# Substitutions in a minibinder against a Pseudomonas NAD-binding protein

The target is an NAD-binding protein from Pseudomonas, or possibly one domain of it, and the binder is a 68-residue miniprotein.

Target sequence: MAGLGRMGGAIVRMLHGEGVRLVALDTSIESVSRSSEPDGPLVFFGDPSRSEILRAARVDQAKLVIVATDDPQANLKAADVLAHLYPQTPVIAAARDSQEALRLLAMGVDPVRETFHSSLEMARRALITLGYSEEQASAWVQRYQRQEARRLLDQQHGKGDFPGAR

Starting binder: MLIIPTSEDDLEAVVKSLIRFYLREFIEEGIPIDDIEISDFHLGGVPAKFTEEELREIWEEVKEELSQ

The two are predicted to dock like this:
Amino acid sequence: MAGLGRMGGAIVRMLHGEGVRLVALDTSIESVSRSSEPDGPLVFFGDPSRSEILRAARVDQAKLVIVATDDPQANLKAADVLAHLYPQTPVIAAARDSQEALRLLAMGVDPVRETFHSSLEMARRALITLGYSEEQASAWVQRYQRQEARRLLDQQHGKGDFPGAR
Amino acid sequence: MLIIPTSEDDLEAVVKSLIRFYLREFIEEGIPIDDIEISDFHLGGVPAKFTEEELREIWEEVKEELSQ
Repeated sequence: MAGLGRMGGAIVRMLHGEGVRLVALDTSIESVSRSSEPDGPLVFFGDPSRSEILRAARVDQAKLVIVATDDPQANLKAADVLAHLYPQTPVIAAARDSQEALRLLAMGVDPVRETFHSSLEMARRALITLGYSEEQASAWVQRYQRQEARRLLDQQHGKGDFPGAR
Repeated sequence: MLIIPTSEDDLEAVVKSLIRFYLREFIEEGIPIDDIEISDFHLGGVPAKFTEEELREIWEEVKEELSQ
């Protein structure tokens, strides 16, 4: 899938298919040119770290901004600019691992880890194949998610000199 | 990709604002306003609300505003 980022492109297609009106900014000219379908999402070329283009995209009036590029440093940079210039605008950003998630949390940005939820689904299916009931596997997923969310929050608050005692 | 969900009522305003931003960028780079074409904006997708003709009309309106 050249052009659109894998996660960002999927999000755009899902939201657009649900009828959500959206504008996307992408730094790949090839990606922008390839999004030419008549009823497709509206995509503009633009560097999301430039305050001028964020202003032109009316981010100050947006109810939500999603940051999902294939470049983790670009994600962190864009999230940092958004958090400083538009602290009232909710931001969801892709994180490749827990360390990026912690940096985004420190900015007040809502991180979503790129592979974590897919890994949970693969593990859930493995448990069912190994003999767990649907209810047991689902309960395990919920428990694991709560434990992981708690671990990240404990690290954000700087618990001791040891990383979450784990 | 930066994704900005918007309302149906605000979409035209966002598009117009982005077109104005890029038009100013081109003018500041010294490109004569009459040499700037809609294809220079690298627009992806055409929403059901905006045909090529409608985008061209928005473009001409913005060009006129900036020429004043």

The target's site combines strands bearing Val23, Leu25, Phe44 and Ile66, neighboring helices, and loops carrying Arg21, Arg50 and Arg58. The binder meets it with an N-terminal strand, its first helix and a later loop. All structures and outcomes here are computed, with no affinity measurements behind them.

Each trial is compared with the working design, the best so far, which is initially the starting binder.

## T6L and G44I

What follows when T6L and G44I enlarge two binder loop residues? The modelled interface deteriorates. Originally, Thr6 and Gly44 make backbone hydrogen bonds to target Arg21 and Val43, respectively. The variant cannot be placed reliably, so its contacts are unknown. Branched isoleucine may restrict a backbone that glycine leaves flexible, but neither substitution is isolated.

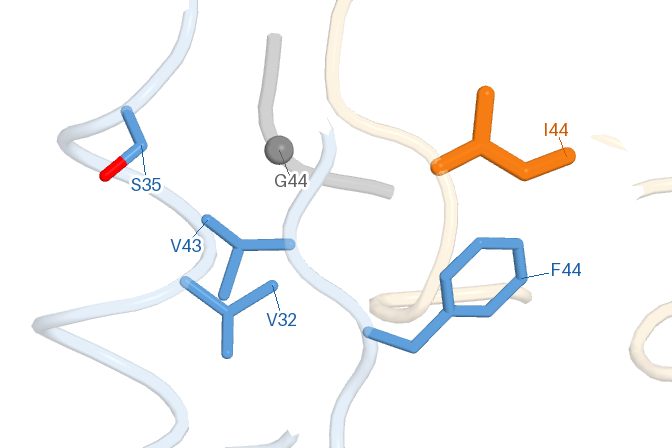
G44I, with the variant overlaid on the earlier pose, shows the old side chain in gray, the new in orange, and target Val32, Ser35, Val43 and Phe44 in blue. Only one of the repeated predictions is pictured each time, with dashes for its possible hydrogen bonds; only those that persist from model to model count as bonds in the text.

## V14I and L18A

How does the first helix respond to V14I with L18A? The pair is predicted to weaken binding, and the pose becomes uncertain. Binder Val14 originally touches target Val23, Ala57 and Arg58, while Leu18 covers target Phe44, Ala56 and Ala57. Alanine probably leaves that greasy patch underfilled, though isoleucine could also crowd its neighbors.

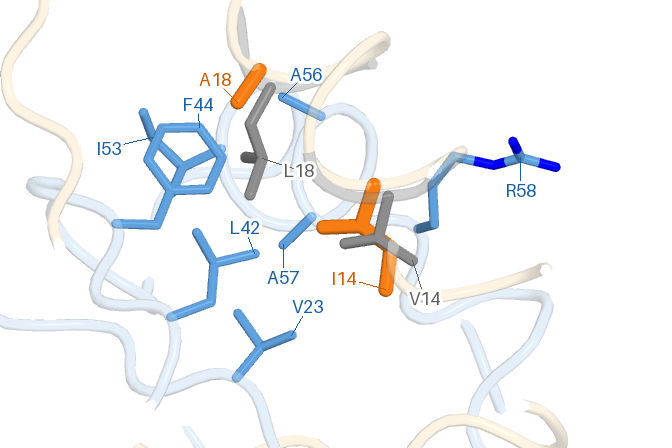
V14I and L18A are shown with target Val23, Phe44, Ala56, Ala57 and Arg58.

## G44A and P47G

Do G44A and P47G make a difference? Predicted affinity is about the same. Binder Ala44 hydrogen-bonds to the backbone of target Phe45 instead of Val43, and Gly47 gives up proline's faint touch on target Pro38. The pose shifts, with binder Met1 leaving target Val12, Ala24 and Asp26 for Leu25 and Pro48.

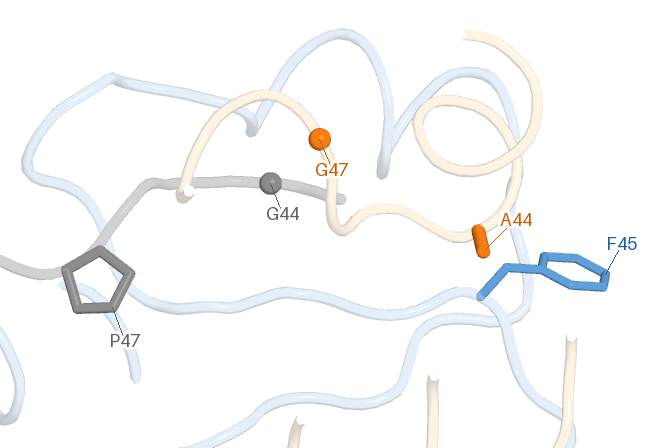
G44A and P47G appear near target Phe45, with the old binder overlaid on the new pose.

## L2Y and S17L

What comes of L2Y in the strand and S17L in the first helix? Predicted affinity is far lower, and no dependable pose emerges. Binder Leu2 originally lies among target Leu25, Pro48, Val65 and Val67, where tyrosine may fit poorly. Leucine at position 17 cannot reproduce serine's hydrogen bond to the backbone of target Ala56. Either could contribute.

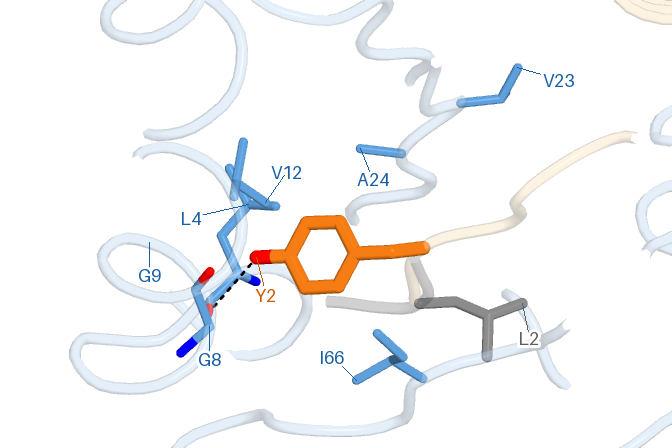
L2Y is shown with target Leu4, Val12, Val23 and Ile66.

## S17D and F21V

How do the helix substitutions S17D and F21V fare? The modelled interaction is essentially unchanged. Binder Asp17 trades the hydrogen bond to target Ala56 for a salt bridge with target Arg58. Binder Val21 reaches only target Ile53, whereas phenylalanine also covers Glu52 and Ala56. Gain and loss may cancel, in a shifted pose where Met1 moves as before.

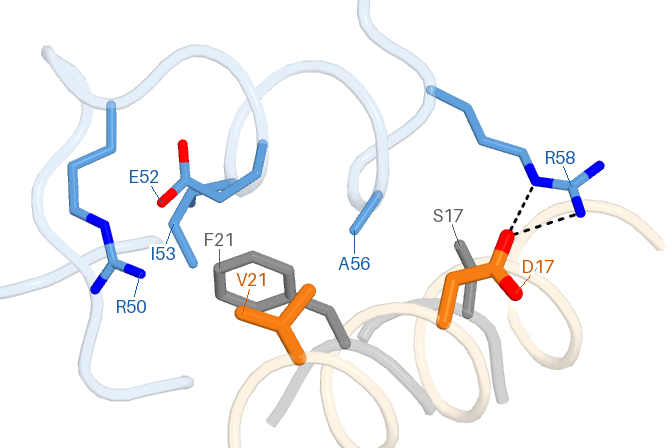
S17D and F21V are shown with target Glu52, Ile53, Ala56 and Arg58.

## L11M and V15A

What about L11M with V15A, also in the first helix? The modelled interface holds level. Binder Met11 keeps leucine's contact with target Leu42 and extends to Arg21 and Leu22. Binder position 15 only grazes target Leu42 and Phe44 with either side chain, so it may have little to lose. Met1 relocates again.

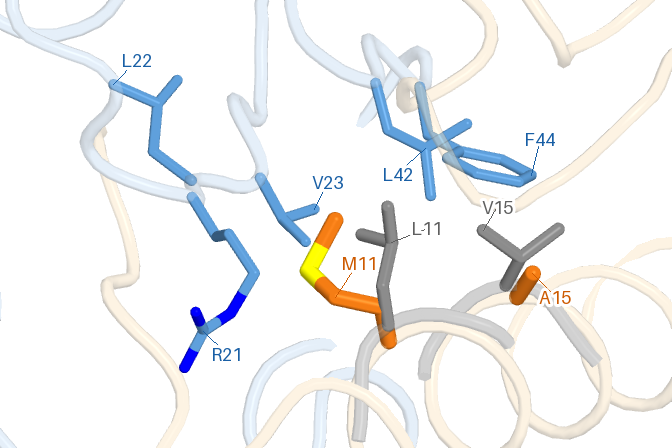
L11M and V15A are shown with target Arg21, Leu22, Leu42 and Phe44.

## I3V and T6K

How does the binder's N-terminus take I3V and T6K? Predicted affinity hardly moves. Ile3 originally sits against target Ile11, Val12 and Ile66, but Val3 pairs with the backbone of target Val23. Binder Lys6 lies along target Gln61, Ala62 and Lys63, away from threonine's partners Arg21 and Leu22. With Met1 moving too, the strand appears to slide by one residue.

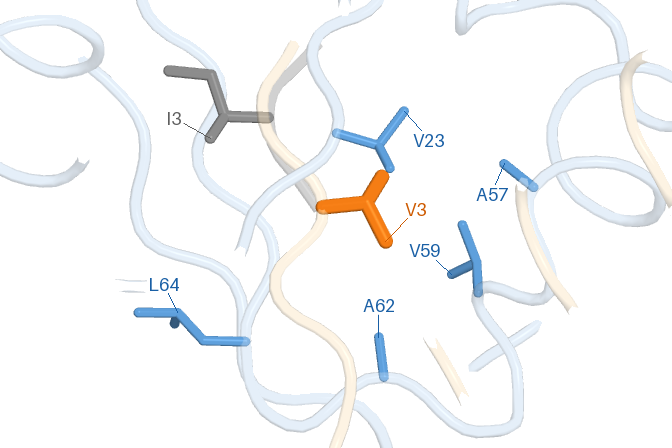
I3V appears with target Val23, Val59 and Leu64, with the old binder overlaid on the new pose.

## E8D and V14T

What happens with E8D and V14T in the first helix? They are predicted to strengthen binding, and both enter the working design. Binder Asp8 forms a salt bridge with target Arg21, which glutamate merely touches. Binder Thr14 loses valine's contact with target Val23, keeps Ala57 and hydrogen-bonds to Arg58. Polar partners plausibly suit these arginines, though the credit cannot be divided.

The strand also slides, pairing binder Met1 with target Leu25, Leu2 with target Ile66 and Ile3 with target Val23. Met1 makes the same move in neutral trials, so that alone is unlikely to explain the gain.

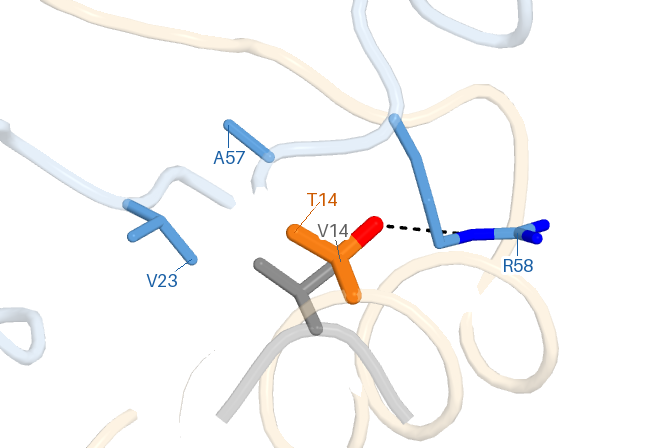
V14T is shown with target Val23, Ala57 and Arg58.

## T6D and L43I

Do the loop substitutions T6D and L43I matter? The modelled interaction stays about as strong. Binder Asp6 turns threonine's contact with target Lys63 into a salt bridge and adds a backbone hydrogen bond to target Arg21. Binder Ile43 touches target Phe44 but loses leucine's backbone bond to Val43, perhaps offsetting those additions.

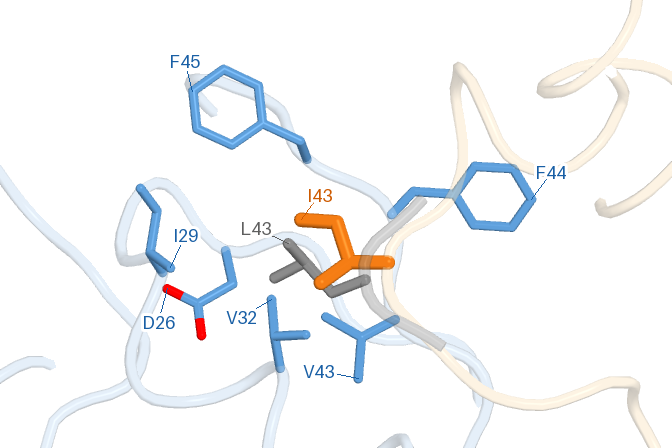
L43I is shown with target Val32, Val43, Phe44 and Phe45.

## D8N and L55I

What is the effect of D8N with L55I in the second helix? The combination is computed to be unfavorable. Neutral Asn8 loses the salt bridge and only brushes target Arg21, while binder Lys49 brings a like charge near that arginine. Binder position 55 has no lasting target contact in either form, so the lost charge is the likelier cause.

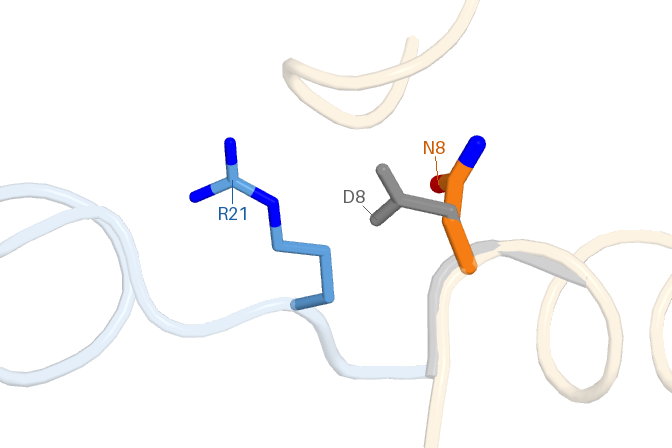
D8N is shown with target Arg21.

## Y22I and V46N

Where do Y22I in the first helix and V46N in the loop lead? Predicted affinity remains similar. Binder Ile22 still touches target Phe44 but loses tyrosine's packing and hydrogen bond with Phe45. Binder Asn46 drops valine's slight contact with target Pro38, Asp39 and Gly40. The contacts do not explain why these losses are tolerated.

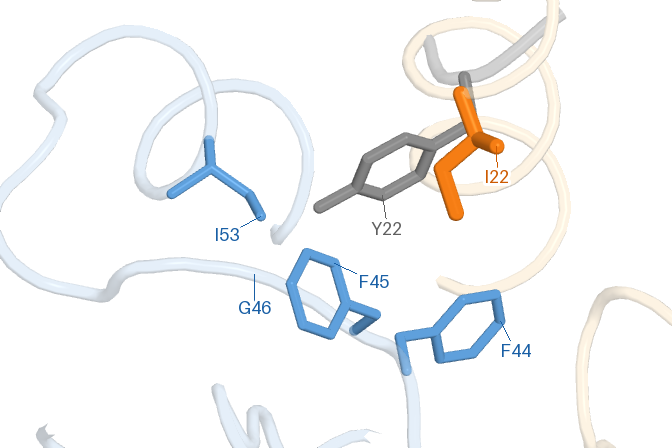
Y22I is shown with target Phe44, Phe45 and Ile53.

## M1F and L2Y

How does the strand handle two aromatics, M1F and L2Y? The modelled interaction gets weaker, and the strand returns to its original alignment. Binder Phe1 leaves methionine's place by target Leu25, Leu54 and Leu82 for Gly8, Val12 and Ala24. Binder Tyr2 moves to target Leu25 and Pro48, ceding Ile11 and Val12 to the binder's Ile3. The rings may be too bulky for the slid arrangement.

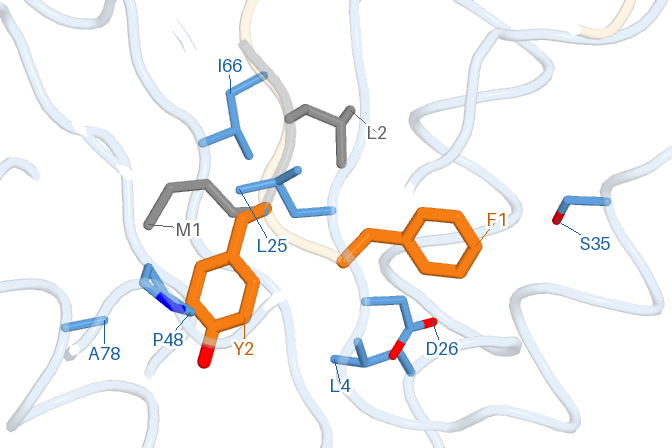
M1F and L2Y are shown with target Leu4, Leu25, Pro48 and Ile66.

## L11V and L43Q

What do L11V in the helix and L43Q in the loop bring? Predicted affinity is lower. Binder Val11 still touches target Arg21, and Gln43 keeps the backbone bond to target Val43. Target Phe44 loses binder Tyr22 but gains Val15. These changes offer no clear explanation, although valine is generally less suited to helices than leucine.

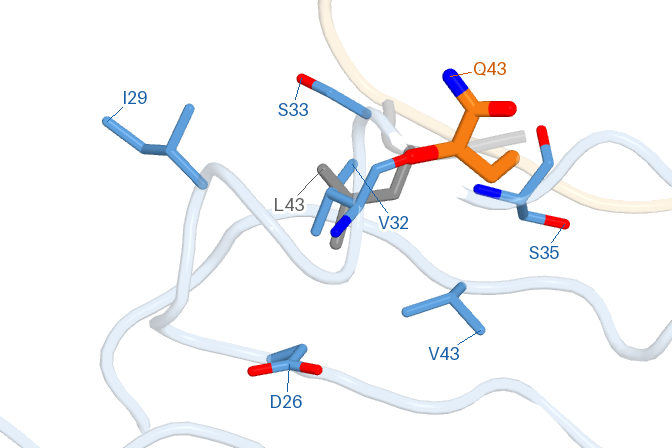
L43Q is shown with target Asp26, Ile29, Val32 and Val43.

## T14V and H42Y

What results from restoring valine with T14V, alongside H42Y in the loop? The modelled interface deteriorates. Binder Val14 regains target Val23 but cannot hydrogen-bond to Arg58, and binder Asp10 loses its salt bridge to that arginine. Binder Tyr42 extends histidine's contact with target Phe44 to Leu42 and Val43, while Tyr22 loses Phe44. The polar contacts may be worth more than the added packing.

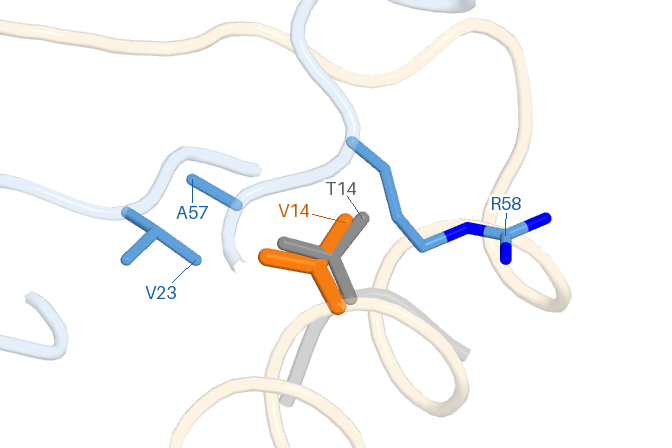
T14V is shown with target Val23, Ala57 and Arg58.

## L2M and P47L

How does L2M combine with P47L? The pair is predicted to weaken binding. Binder Met2 keeps leucine's contacts with target Ile11, Val12 and Ile66 and adds Gly8. Binder Leu47 loses proline's contact with target Leu42, and Lys49 approaches the like-charged target Arg21. A disturbed loop or methionine's flexibility could be responsible.

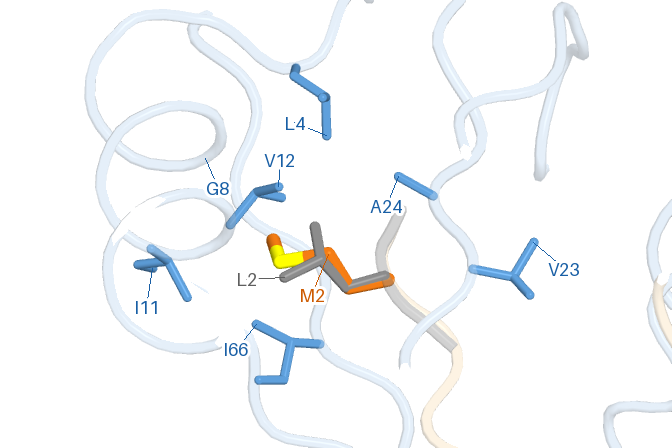
L2M is shown with target Gly8, Ile11, Val12 and Ile66.

## L2I and T6K

And what of L2I with T6K? The modelled interaction gets stronger, and both are carried forward. Binder Ile2 retains leucine's contacts and adds target Leu22, and its branched shape suits a strand. Binder Lys6 spreads over target Gln61, Ala62 and Lys63, where threonine touches only Lys63. T6K is neutral alongside I3V, which hints at a role for isoleucine without isolating it.

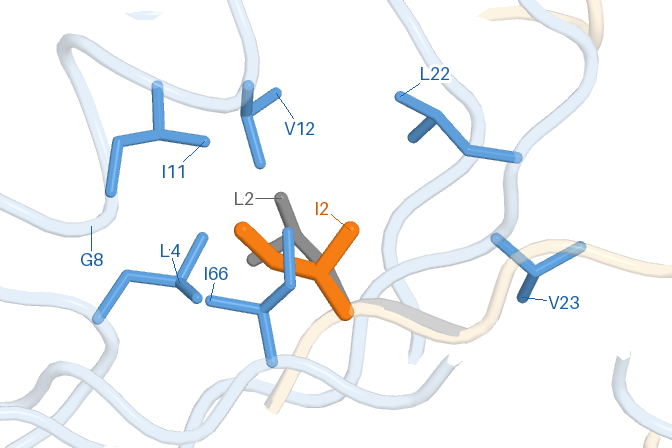
L2I is shown with target Ile11, Val12, Leu22 and Ile66.

## V15Y and I19F

What do V15Y and I19F do in the first helix? They are computed to be unfavorable. Binder Tyr15 adds target Val23 and Phe44 to valine's contact with Leu42, and Phe19 touches target Phe44 as isoleucine does. Meanwhile, binder Phe41 and His42 lose target Phe44 and Leu42, respectively, suggesting that the rings displace the binder's own loop.

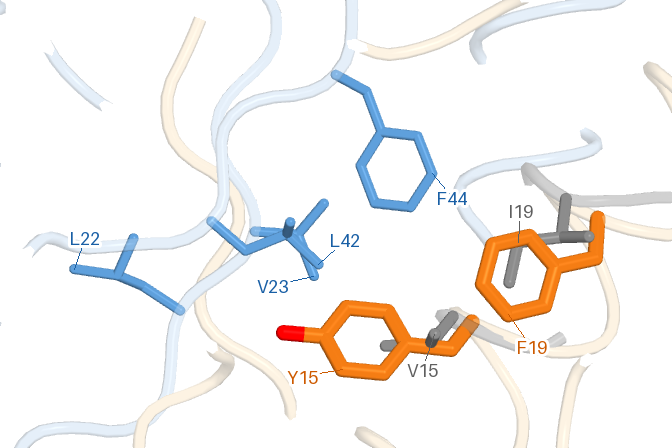
V15Y and I19F are shown with target Val23, Leu42 and Phe44.

## I38F and P47G

How do I38F and P47G play out in the loop? The modelled interface improves, and both are kept. Binder Phe38 reaches target Phe44, whereas isoleucine has no stable target contact. Binder Gly47 gives up target Leu42 but, with the amide hydrogen that proline lacks, can pair with the backbone of target Gly40.

Binder Phe50 now meets target Leu42, while Val15 loses that contact and Ile19 and Tyr22 lose target Phe44. P47G is neutral with G44A earlier, so any benefit may depend on its context.

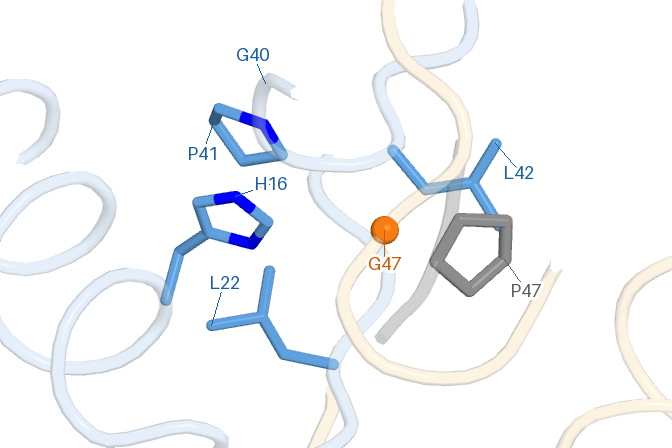
P47G is shown with target Gly40, Pro41 and Leu42.

## The final design

The best design carries L2I, T6K, E8D, V14T, I38F and P47G. Its predicted binding is far stronger than the starting binder's, and its interface is modelled with confidence.

Final binder: MIIIPKSDDDLEATVKSLIRFYLREFIEEGIPIDDIEFSDFHLGGVGAKFTEEELREIWEEVKEELSQ

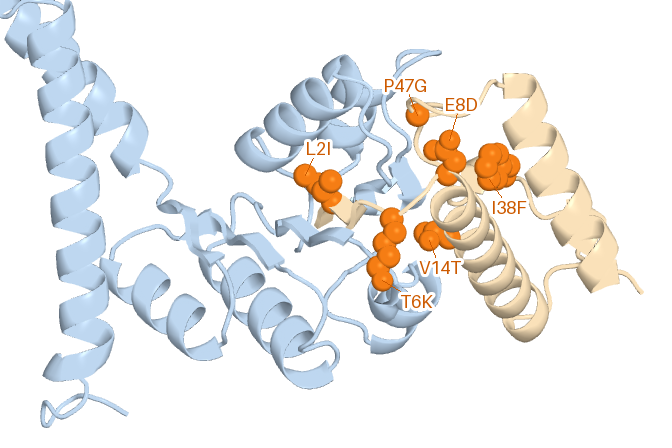
The whole complex shows the target in pale blue, the binder in pale orange and the side chains that differ from the start as orange spheres.

## What this target wants from a binder

The predictions favor an aliphatic N-terminal strand whose backbone pairs with target Val23, Leu25 and Ile66. Binder Met1 sits by target Leu54 and Leu82, and isoleucine at position 2 fits among target Ile11, Val12 and Leu22. Binder position 6 accommodates threonine, aspartate or lysine.

Along the first helix, they favor polar partners for the target's arginines: binder Asp8 for Arg21, and Asp10 and Thr14 for Arg58, with Glu25 meeting Arg50 as in the start. Binder Leu18 supplies hydrophobic cover for target Phe44, Ala56 and Ala57. In the loop, they favor an aromatic at position 38 beside target Phe44, leucine or isoleucine at 43, a small residue at 44 and glycine at 47.

The predictions disfavor variants with aromatics at binder positions 1 and 2 or 15 and 19, a truncated Leu18, a bulky residue at 44, or the loss of Asp8's charge or Thr14's hydroxyl. Because every trial pairs two substitutions, these preferences for individual positions remain inferences.